Designing a minibinder against MtrA

The target, the DNA-binding response regulator MtrA from Nitrososphaerota (possibly one domain of it): MTIRKILIIDDESDIAFVFKIILEEKGFVANVYNDPFIALSGYKPCYYALVMIDLRLPGMTGFELYNQLRKIDNITKICFLTSSEQFHKQYRSNEFQDFDPNLFIQKPVEITVLIDKITKIIEM

The starting binder, 81 residues long: QESLEEFLKEILSQGDPREARIARYILMMFRGNDDDEDDEDREDLAIKILERLVRRGDGPPIFDIIREYLRRRGEDDEDDQ

The predicted pose of the binder on its target:
């Protein structure tokens, strides 16, 4: 059986590492980038089962990173991590409306909810 | 004996902002909606995560406090069990 690999792109290195540990304890391989430009330069198209992108990143938004990745990989599943602030409709951007709501995971998230959501996204 | 939840809540009230953020996140991720269900299993997973966090070596600055808690917890667990 092929172990599913997950990429996490989130500049909060401590929290990203917690996500990595959780995913590894649940049987995934998880890689983390804290810098979106380094993540983009090292990106391996069609390698991951899921890419998890934090919407707030240094130097670009998570949506901008998504657009860059889609220029070189139009297949890999991508979801977004959001804060409670972002979920309280602080954004007036149409970008939230362009995506399936199921592709957004609000942080912090309980572990069983996290695993259920990412599993459903991977299997879409 | 101080539970993981009591320890993390103490960090929230007295720790620096970075330590408090990590503690808050762990508390919320592991609390669940029903605290009387499998609390011991959730605590065990949280302990494993804390152990890996402090073993990272290049990790966050909170690890000295967590490392001390884990050391004390390990001593008490072996004595009780």
């Amino acid at each position: 059986m092929t172990i599913r690999k997950i990429l996490i792109i989130d500049d909060e290195s401590d929290i990203a590492f917690v996500f990595k540990i959780i995913l590894e304890e649940k049987g995934f391989v998880a890689n983390v980038y804290n810098d979106p430009f380094i993540a983009l330069s090292g990106y391996k198209p069609c390698y991951y089962a899921l890419v998890m992108i934090d919407l707030r990143l240094p130097g670009m938004t998570g949506f901008e990173l998504y657009n860059q990745l889609r220029k070189i990989d139009n297949i890999t599943k991508i979801c977004f991590l959001t804060s409670s602030e972002q979920f309280h409709k602080q954004y007036r951007s149409n970008e939230f409306q362009d995506f399936d709501p199921n592709l957004f995971i609000q942080k912090p998230v309980e572990i069983t909810v996290l695993i259920d959501k990412i599993t459903k996204i991977i299997e879409m | 004996q101080e539970s993981l939840e009591e320890f993390l809540k103490e960090i929230l009230s007295q720790g620096d902002p970075r330590e408090a953020r990590i503690a808050r996140y762990i508390l919320m991720m592991f609390r669940g909606n029903d605290d009387d269900e499998d609390d011991e299993d959730r605590e065990d997973l949280a302990i494993k995560i804390l152990e890996r966090l402090v073993r990272r070596g290049d990790g966050p600055p909170i690890f000295d406090i967590i490392r001390e808690y884990l050391r004390r917890r390990g001593e008490d667990d072996e004595d009780d069990q």

The site on the target combines a helical stretch, including hydrophobic Ile15, Phe17, Val18, Phe19, Ile21 and Ile22, with a neighbouring segment from Lys107 to Ile111. Around these lie the acidic Glu12, Asp14, Glu24, Glu25 and Glu110. The binder meets this surface mainly with its second and third helices. All structures and binding outcomes here are computed, not measured.

1. Q: What do Asp16→Ser and Gly59→Phe do to the starting binder's interaction with the target? A: They are predicted to tighten it. Neither loop position holds a steady target contact before or after, so the contacts leave the gain unexplained. Both mutations are kept, making this the best design so far.

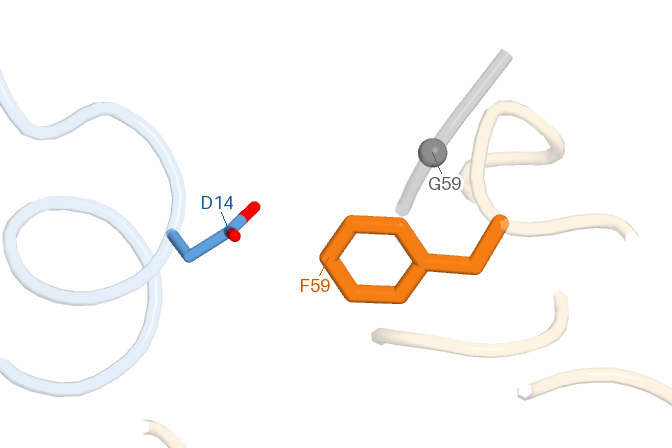
Gly59→Phe near target Asp14, with the old binder laid onto the new pose, the old residue gray, the new one orange and the target's residues blue. In every panel, a dashed line is a polar contact in that particular model; some don't hold up in repeat predictions, and the text doesn't count them.

2. Q: Does the Gln14→Glu, Met28→Tyr, Gly32→Pro mutant lose affinity? A: No, it gains predicted affinity. In the binder's second helix, Met28 rests against target Pro108, while Tyr28 reaches Val109 as well. A broad ring may suit this nonpolar patch, but the other two mutations, though without steady target contacts, could also contribute. All three join the best design so far.

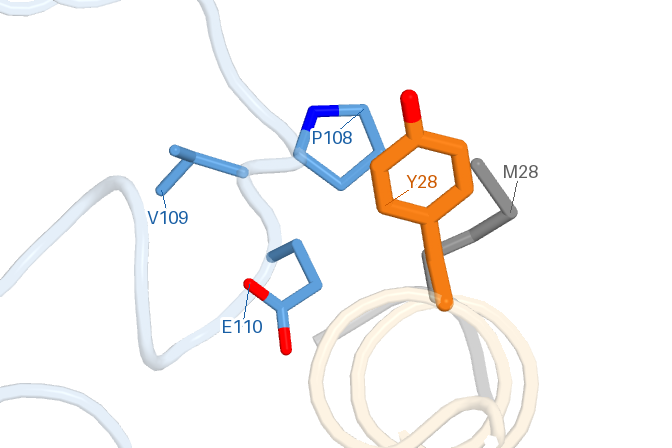
Met28→Tyr beside target Pro108, Val109 and Glu110.

3. Q: Rate Arg42→Asp with Asp64→Leu: helps, hurts, or neutral? A: The pair hurts predicted binding. Position 42, in the third helix, gives up its salt bridge to target Glu110, while position 64, in the fourth, has no steady target contact either way. Binder Phe30 also leaves target Ile22, and binder Phe59, which by now lies against target Asp14, loses that contact. This mutant alone cannot tell us which mutation is responsible, and both are dropped.

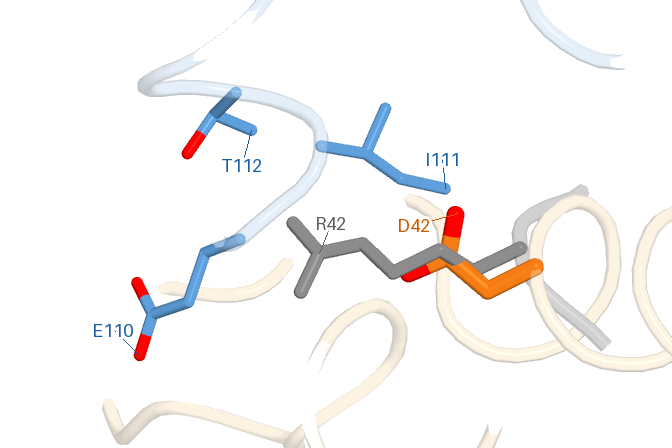
Arg42→Asp with target Glu110, Ile111 and Thr112.

4. Q: Is the interaction likely to be reinforced by Arg42→Lys and Arg52→Glu? A: No, it is likely left about as is. Lys42, still positive, keeps the bridge to target Glu110 and adds contact with Ile111. Glu52, also in the third helix, still lies on target Phe17 and Ile21 but forfeits the bridge to Glu24. Binder Arg56 loses a hydrogen bond to the backbone of target Ser13. These polar links seem dispensable here, and neither mutation is kept.

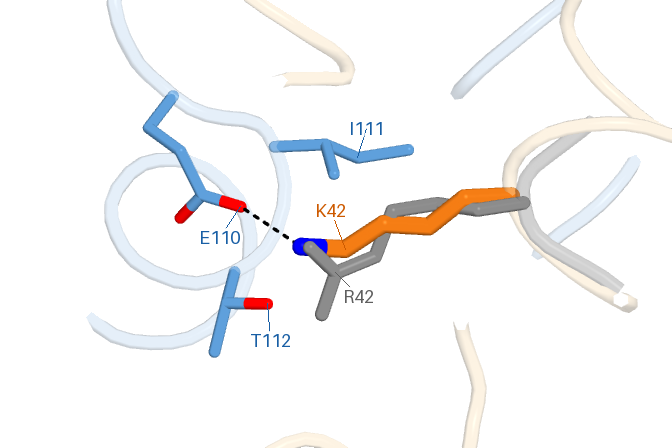
Arg42→Lys with target Glu110, Ile111 and Thr112.

5. Q: What do Glu5→Arg, Glu10→Gln and Tyr25→Gln do to the interaction? A: They loosen it in the prediction. The two first-helix positions have no steady target contact. Tyr25, in the second helix, spans target Ile15, Lys107 and Pro108, whereas Gln25 misses Lys107. Binder Met29 and Phe30 also slip off target Val109 and Ile22, respectively. Losing the ring is a plausible cause, though not isolated here. The mutant is set aside.

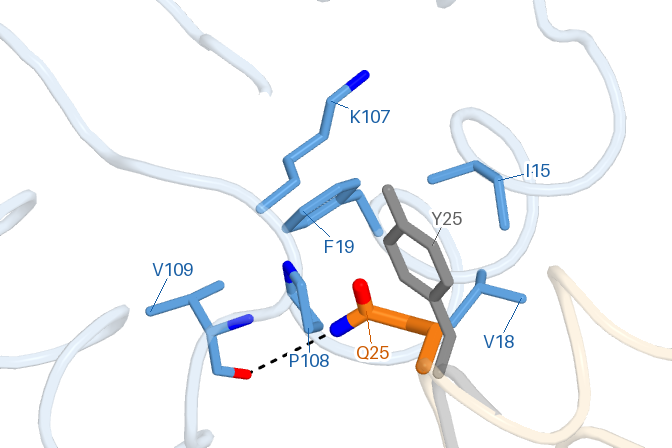
Tyr25→Gln among target Ile15, Phe19, Lys107 and Pro108.

6. Q: Does the Gln1→Met, Tyr25→Phe, Phe63→Glu mutant lose affinity? A: Yes, predicted affinity falls. Phe25 keeps the tyrosine's partners and adds target Phe19, and positions 1 and 63 make no steady target contact, so the contacts offer no explanation. The missing hydroxyl might matter, or a charge at 63 might unsettle the binder's fold. None of the three is kept.

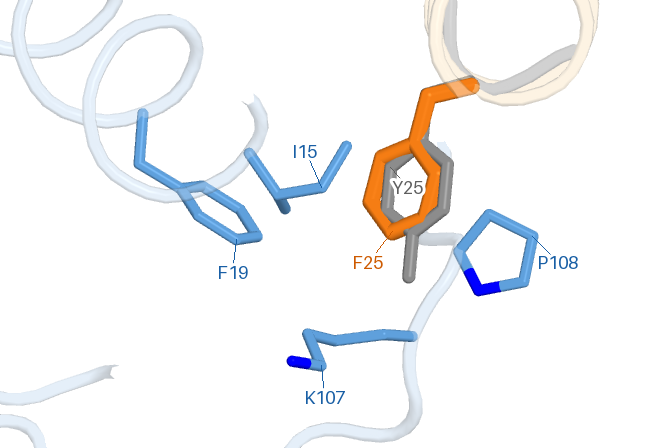
Tyr25→Phe among target Ile15, Phe19, Lys107 and Pro108.

7. Q: Do Ile22→Glu, Tyr25→Ser and Tyr28→Phe help, hurt, or make no difference? A: They hurt predicted binding badly, and the mutant cannot be placed reliably on the target. Binder Ile22 normally sits against target Asp14, so a glutamate could bring like charges together, while serine removes the ring that covers target Ile15, Lys107 and Pro108. These remain guesses, and all three second-helix mutations are discarded.

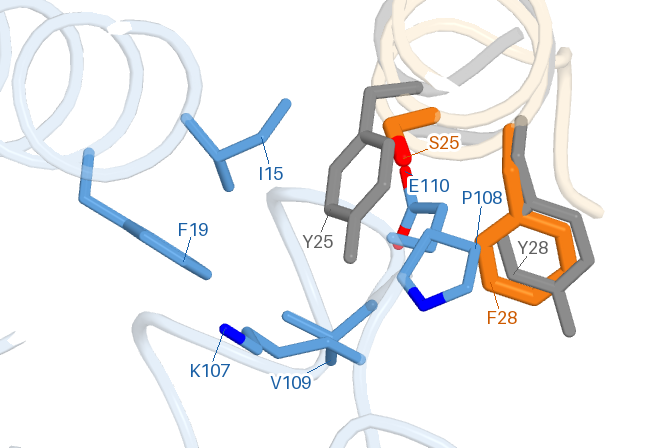
Tyr28→Phe and Tyr25→Ser with target Ile15, Phe19 and Lys107 through Glu110.

8. Q: Are Ile22→Leu and Ile49→Val likely to reinforce the interaction? A: No, it likely stays much the same. Binder Leu22 only grazes target Asp14, Ile15 and Val18, where the isoleucine rests on Asp14. In the third helix, the shorter Val49 keeps target Val18 and Ile21 but no longer reaches target Ile22. Both swaps preserve hydrophobic character, which may be why they are tolerated. Neither is adopted.

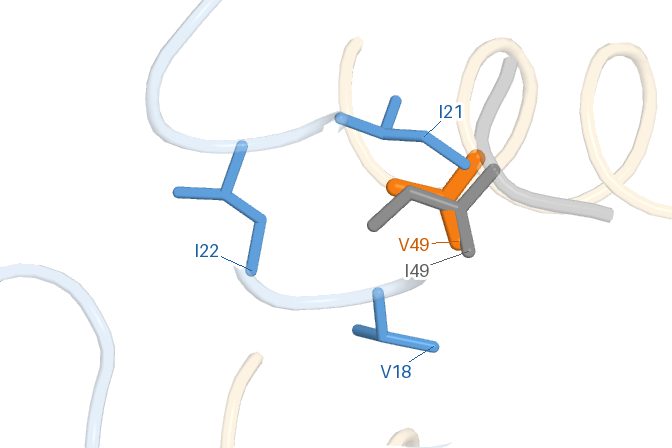
Ile49→Val facing target Val18, Ile21 and Ile22.

9. Q: Say what Arg52→Tyr does to the interaction. A: It is predicted to loosen it greatly. Tyr52 stays on target Phe17 and Ile21, but the bridge to Glu24 goes, as does binder Arg56's hydrogen bond to target Ser13. Mutant 4 loses the same links with little effect, so they hardly explain the drop. Perhaps a rigid ring fits poorly where a flexible chain lies comfortably. Arg52 stays.

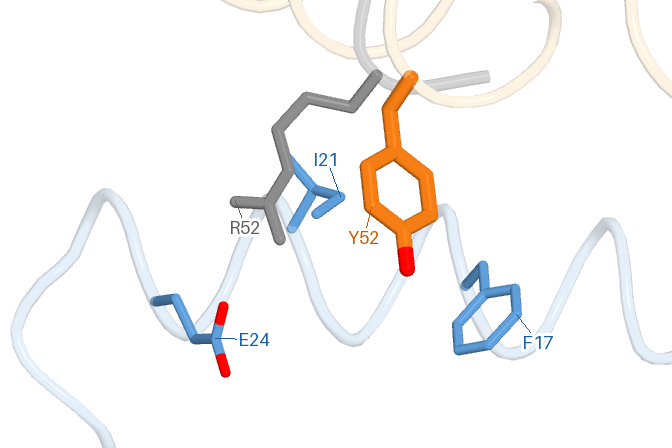
Arg52→Tyr beside target Phe17, Ile21 and Glu24.

10. Q: Does the Met29→Tyr, Arg31→Lys, Arg52→Ser mutant lose affinity? A: Yes, the predicted loss is large. Tyr29, in the second helix, keeps target Phe19, Ile22 and Val109 and adds Val18, but lacks Met29's backbone-to-backbone hydrogen bond with target Ile111. The ring may push the backbones apart. Loop residue 31 leaves target Glu110, and Ser52 keeps target Phe17 and Ile21 without bridging to Glu24. Binder Arg21 gains contact with target Ile15. No single mutation can be blamed, and all are dropped.

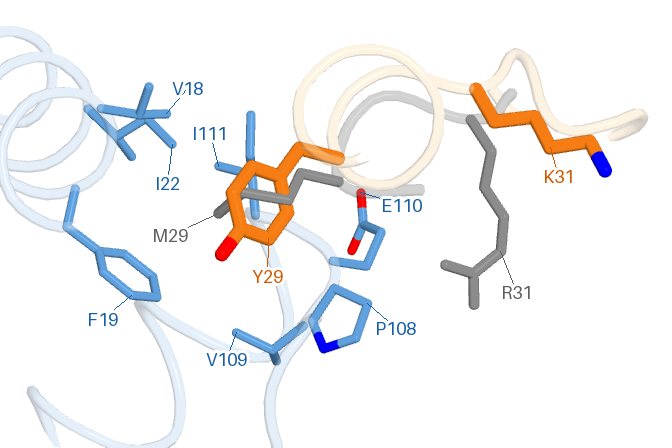
Met29→Tyr and Arg31→Lys near target Val18, Phe19, Ile22, Val109, Glu110 and Ile111.

11. Q: Rate Tyr28→Arg, Arg31→Gln and Phe59→Tyr together. A: They are about neutral for predicted binding. Arg28 holds target Pro108 but not Val109, which binder Met29 also loses. Gln31 only brushes target Glu110, and Tyr59 comes away from target Asp14. These contacts appear to be forgiving ones. The best design so far is unchanged.

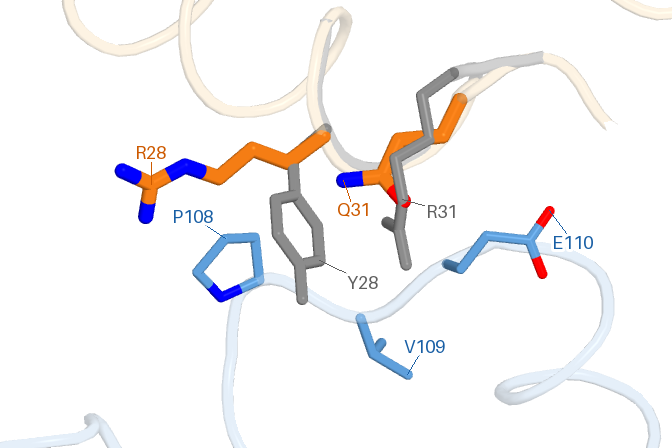
Tyr28→Arg and Arg31→Gln beside target Pro108, Val109 and Glu110.

12. Q: Is the interaction likely to be reinforced by Arg31→Glu and Arg42→Gln? A: No, it is likely undermined. Glu31 remains against target Glu110, now acid beside acid, and Gln42 makes no bridge to it. Binder Met29 gains side-chain contact with target Ile111, while binder Phe30 loses target Ile22. Removing two nearby positive charges and adding a negative one may be too much for this acidic spot. Both arginines stay.

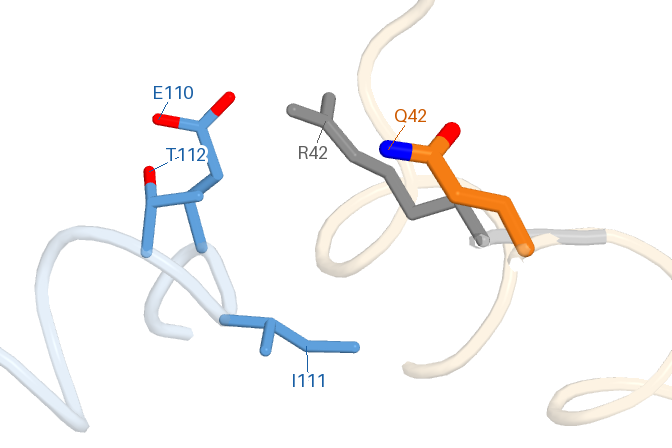
Arg42→Gln with target Glu110, Ile111 and Thr112.

13. Q: What does Ile49→Val do on its own? A: Nothing notable; the modelled interaction holds. Valine again keeps target Val18 and Ile21 and misses target Ile22. Binder Ile26 and Leu45 pick up target Val18 and Ile111, respectively, while binder Phe59 leaves target Asp14. Small adjustments may make up for the missing carbon. The mutation is not carried forward.

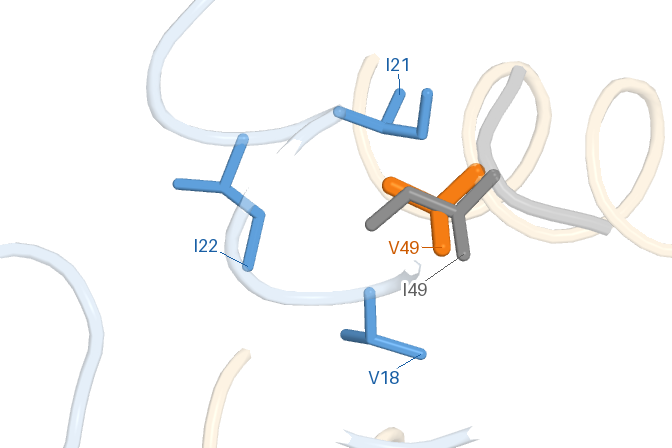
Ile49→Val facing target Val18, Ile21 and Ile22.

14. Q: Does the Phe30→Met, Arg31→His, Ile49→Glu mutant lose affinity? A: Yes, predicted affinity falls steeply, and no dependable bound arrangement emerges. Glu49 would put a charge against target Val18, Ile21 and Ile22, where shedding its water should be costly. But the mutant also replaces the Phe30 ring, which covers target Ile22 and Ile111, and the arginine beside target Glu110, so the cause is uncertain. It is discarded.

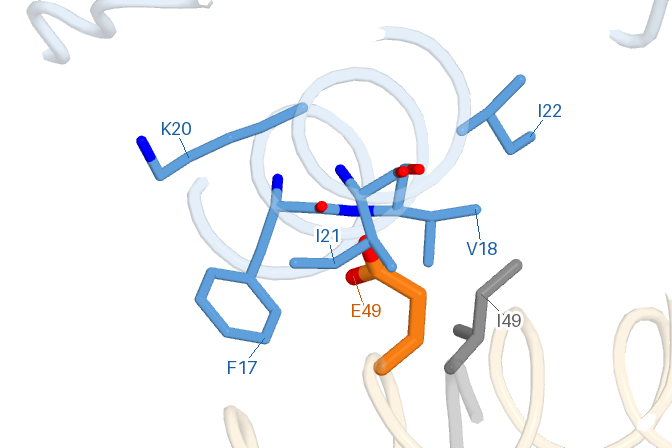
Ile49→Glu near target Phe17, Val18, Ile21 and Ile22, with the mutant laid onto the earlier design's pose.

15. Q: Rate Arg52→Met: helps, hurts, or neutral? A: Neutral, by prediction. Methionine lies across target Phe17 and Ile21 as arginine does, but cannot bridge to Glu24. Alongside the glutamate and tyrosine results, this suggests that a flexible chain of some length matters more here than charge. With no gain, Arg52 remains.

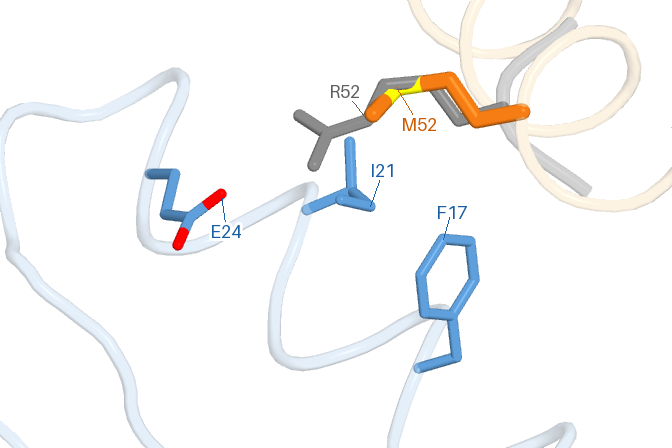
Arg52→Met beside target Phe17, Ile21 and Glu24.

16. Q: Is Tyr25→Gln alone likely to reinforce the interaction? A: No, it is likely undermined severely. As in mutant 5, glutamine retains target Ile15 and Pro108 but loses Lys107, and binder Met29 loses target Val109. This time the mutation is isolated. A smaller, polar side chain probably cannot replace the broad ring that links the target's helix and loop. Tyr25 stays.

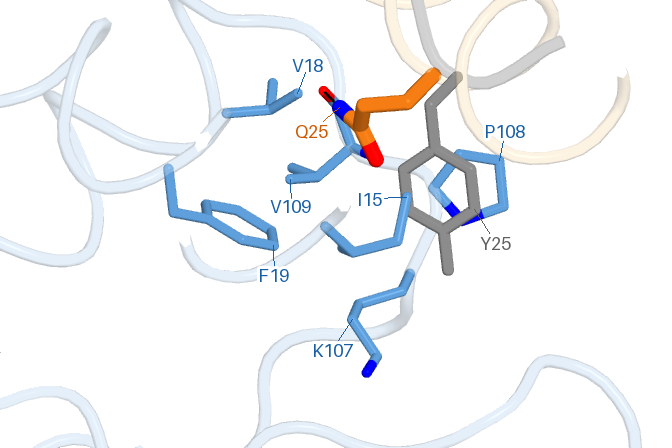
Tyr25→Gln among target Ile15, Phe19, Lys107 and Pro108.

17. Q: Say what Pro61→Lys does to the interaction. A: It tightens the predicted interaction. This fourth-helix position has no steady target contact in either form, and binder Arg56 even loses its hydrogen bond to target Ser13, so the contacts do not account for the gain. Lysine might relax the local backbone, or its charge might suit the acidic site from a distance. It joins the best design so far.

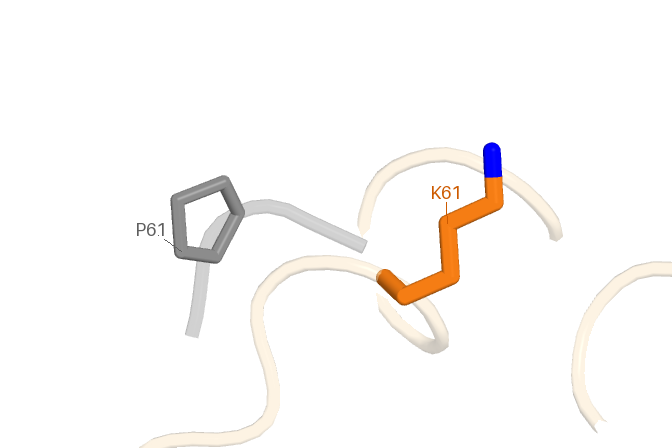
Pro61→Lys, with the old binder laid onto the new pose and no target residue near enough to draw.

18. Q: Does the Arg42→Asp mutant lose affinity? A: No, predicted affinity is roughly preserved, although the bridge to target Glu110 disappears. That bridge therefore seems optional. The loss in mutant 3 may owe more to Asp64→Leu or to the pairing, though the binder now also carries Lys61. The mutation is not kept.

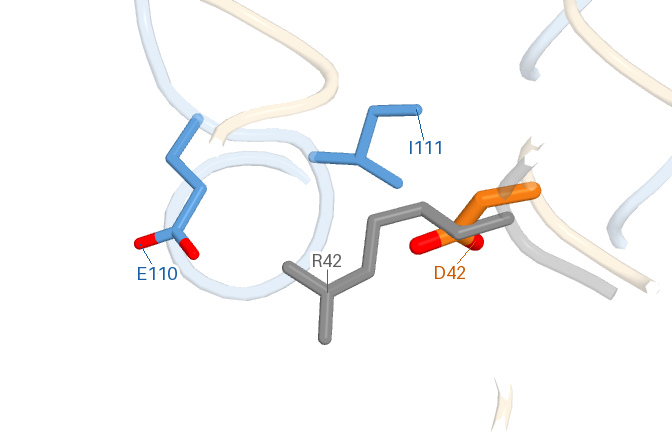
Arg42→Asp with target Glu110 and Ile111.

The best design overall is mutant 17, which carries Gln14→Glu, Asp16→Ser, Met28→Tyr, Gly32→Pro, Gly59→Phe and Pro61→Lys. Its interface is confidently modelled, and it is predicted to bind far better than the starting binder.

Its sequence: QESLEEFLKEILSEGSPREARIARYILYMFRPNDDDEDDEDREDLAIKILERLVRRGDFPKIFDIIREYLRRRGEDDEDDQ

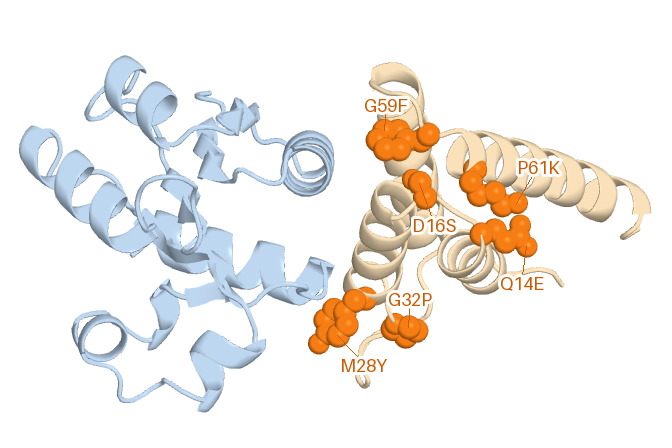
The final complex, with the target pale blue, the binder pale orange and the side chains that differ from the start as orange spheres.

So what does this target want? The predictions favor a hydrophobic centre presented by two binder helices. The clearest preference is for Tyr25, against target Ile15, Phe19, Lys107 and Pro108. Met29 covers target Phe19, Ile22 and Val109 while bonding to the backbone of Ile111, with binder Phe30 and the more replaceable Tyr28 alongside. Binder positions 22 and 49 accept modest aliphatic swaps, and position 52 suits a long, flexible chain, such as arginine or methionine, over target Phe17 and Ile21.

Around this centre, binder Arg18, Arg21, Arg42, Lys48, Arg52 and Arg56 pair with the target's acids. The bridges from 42 and 52 can each be spared in the models, and the others are not tested directly. Positions without steady contact also count, as Lys61 shows.

The predictions argue most directly against glutamine at binder position 25 and tyrosine at 52. Less certainly, since these come only in combination, they disfavor acids at binder positions 22, 31 and 49 and a bulky ring at 29.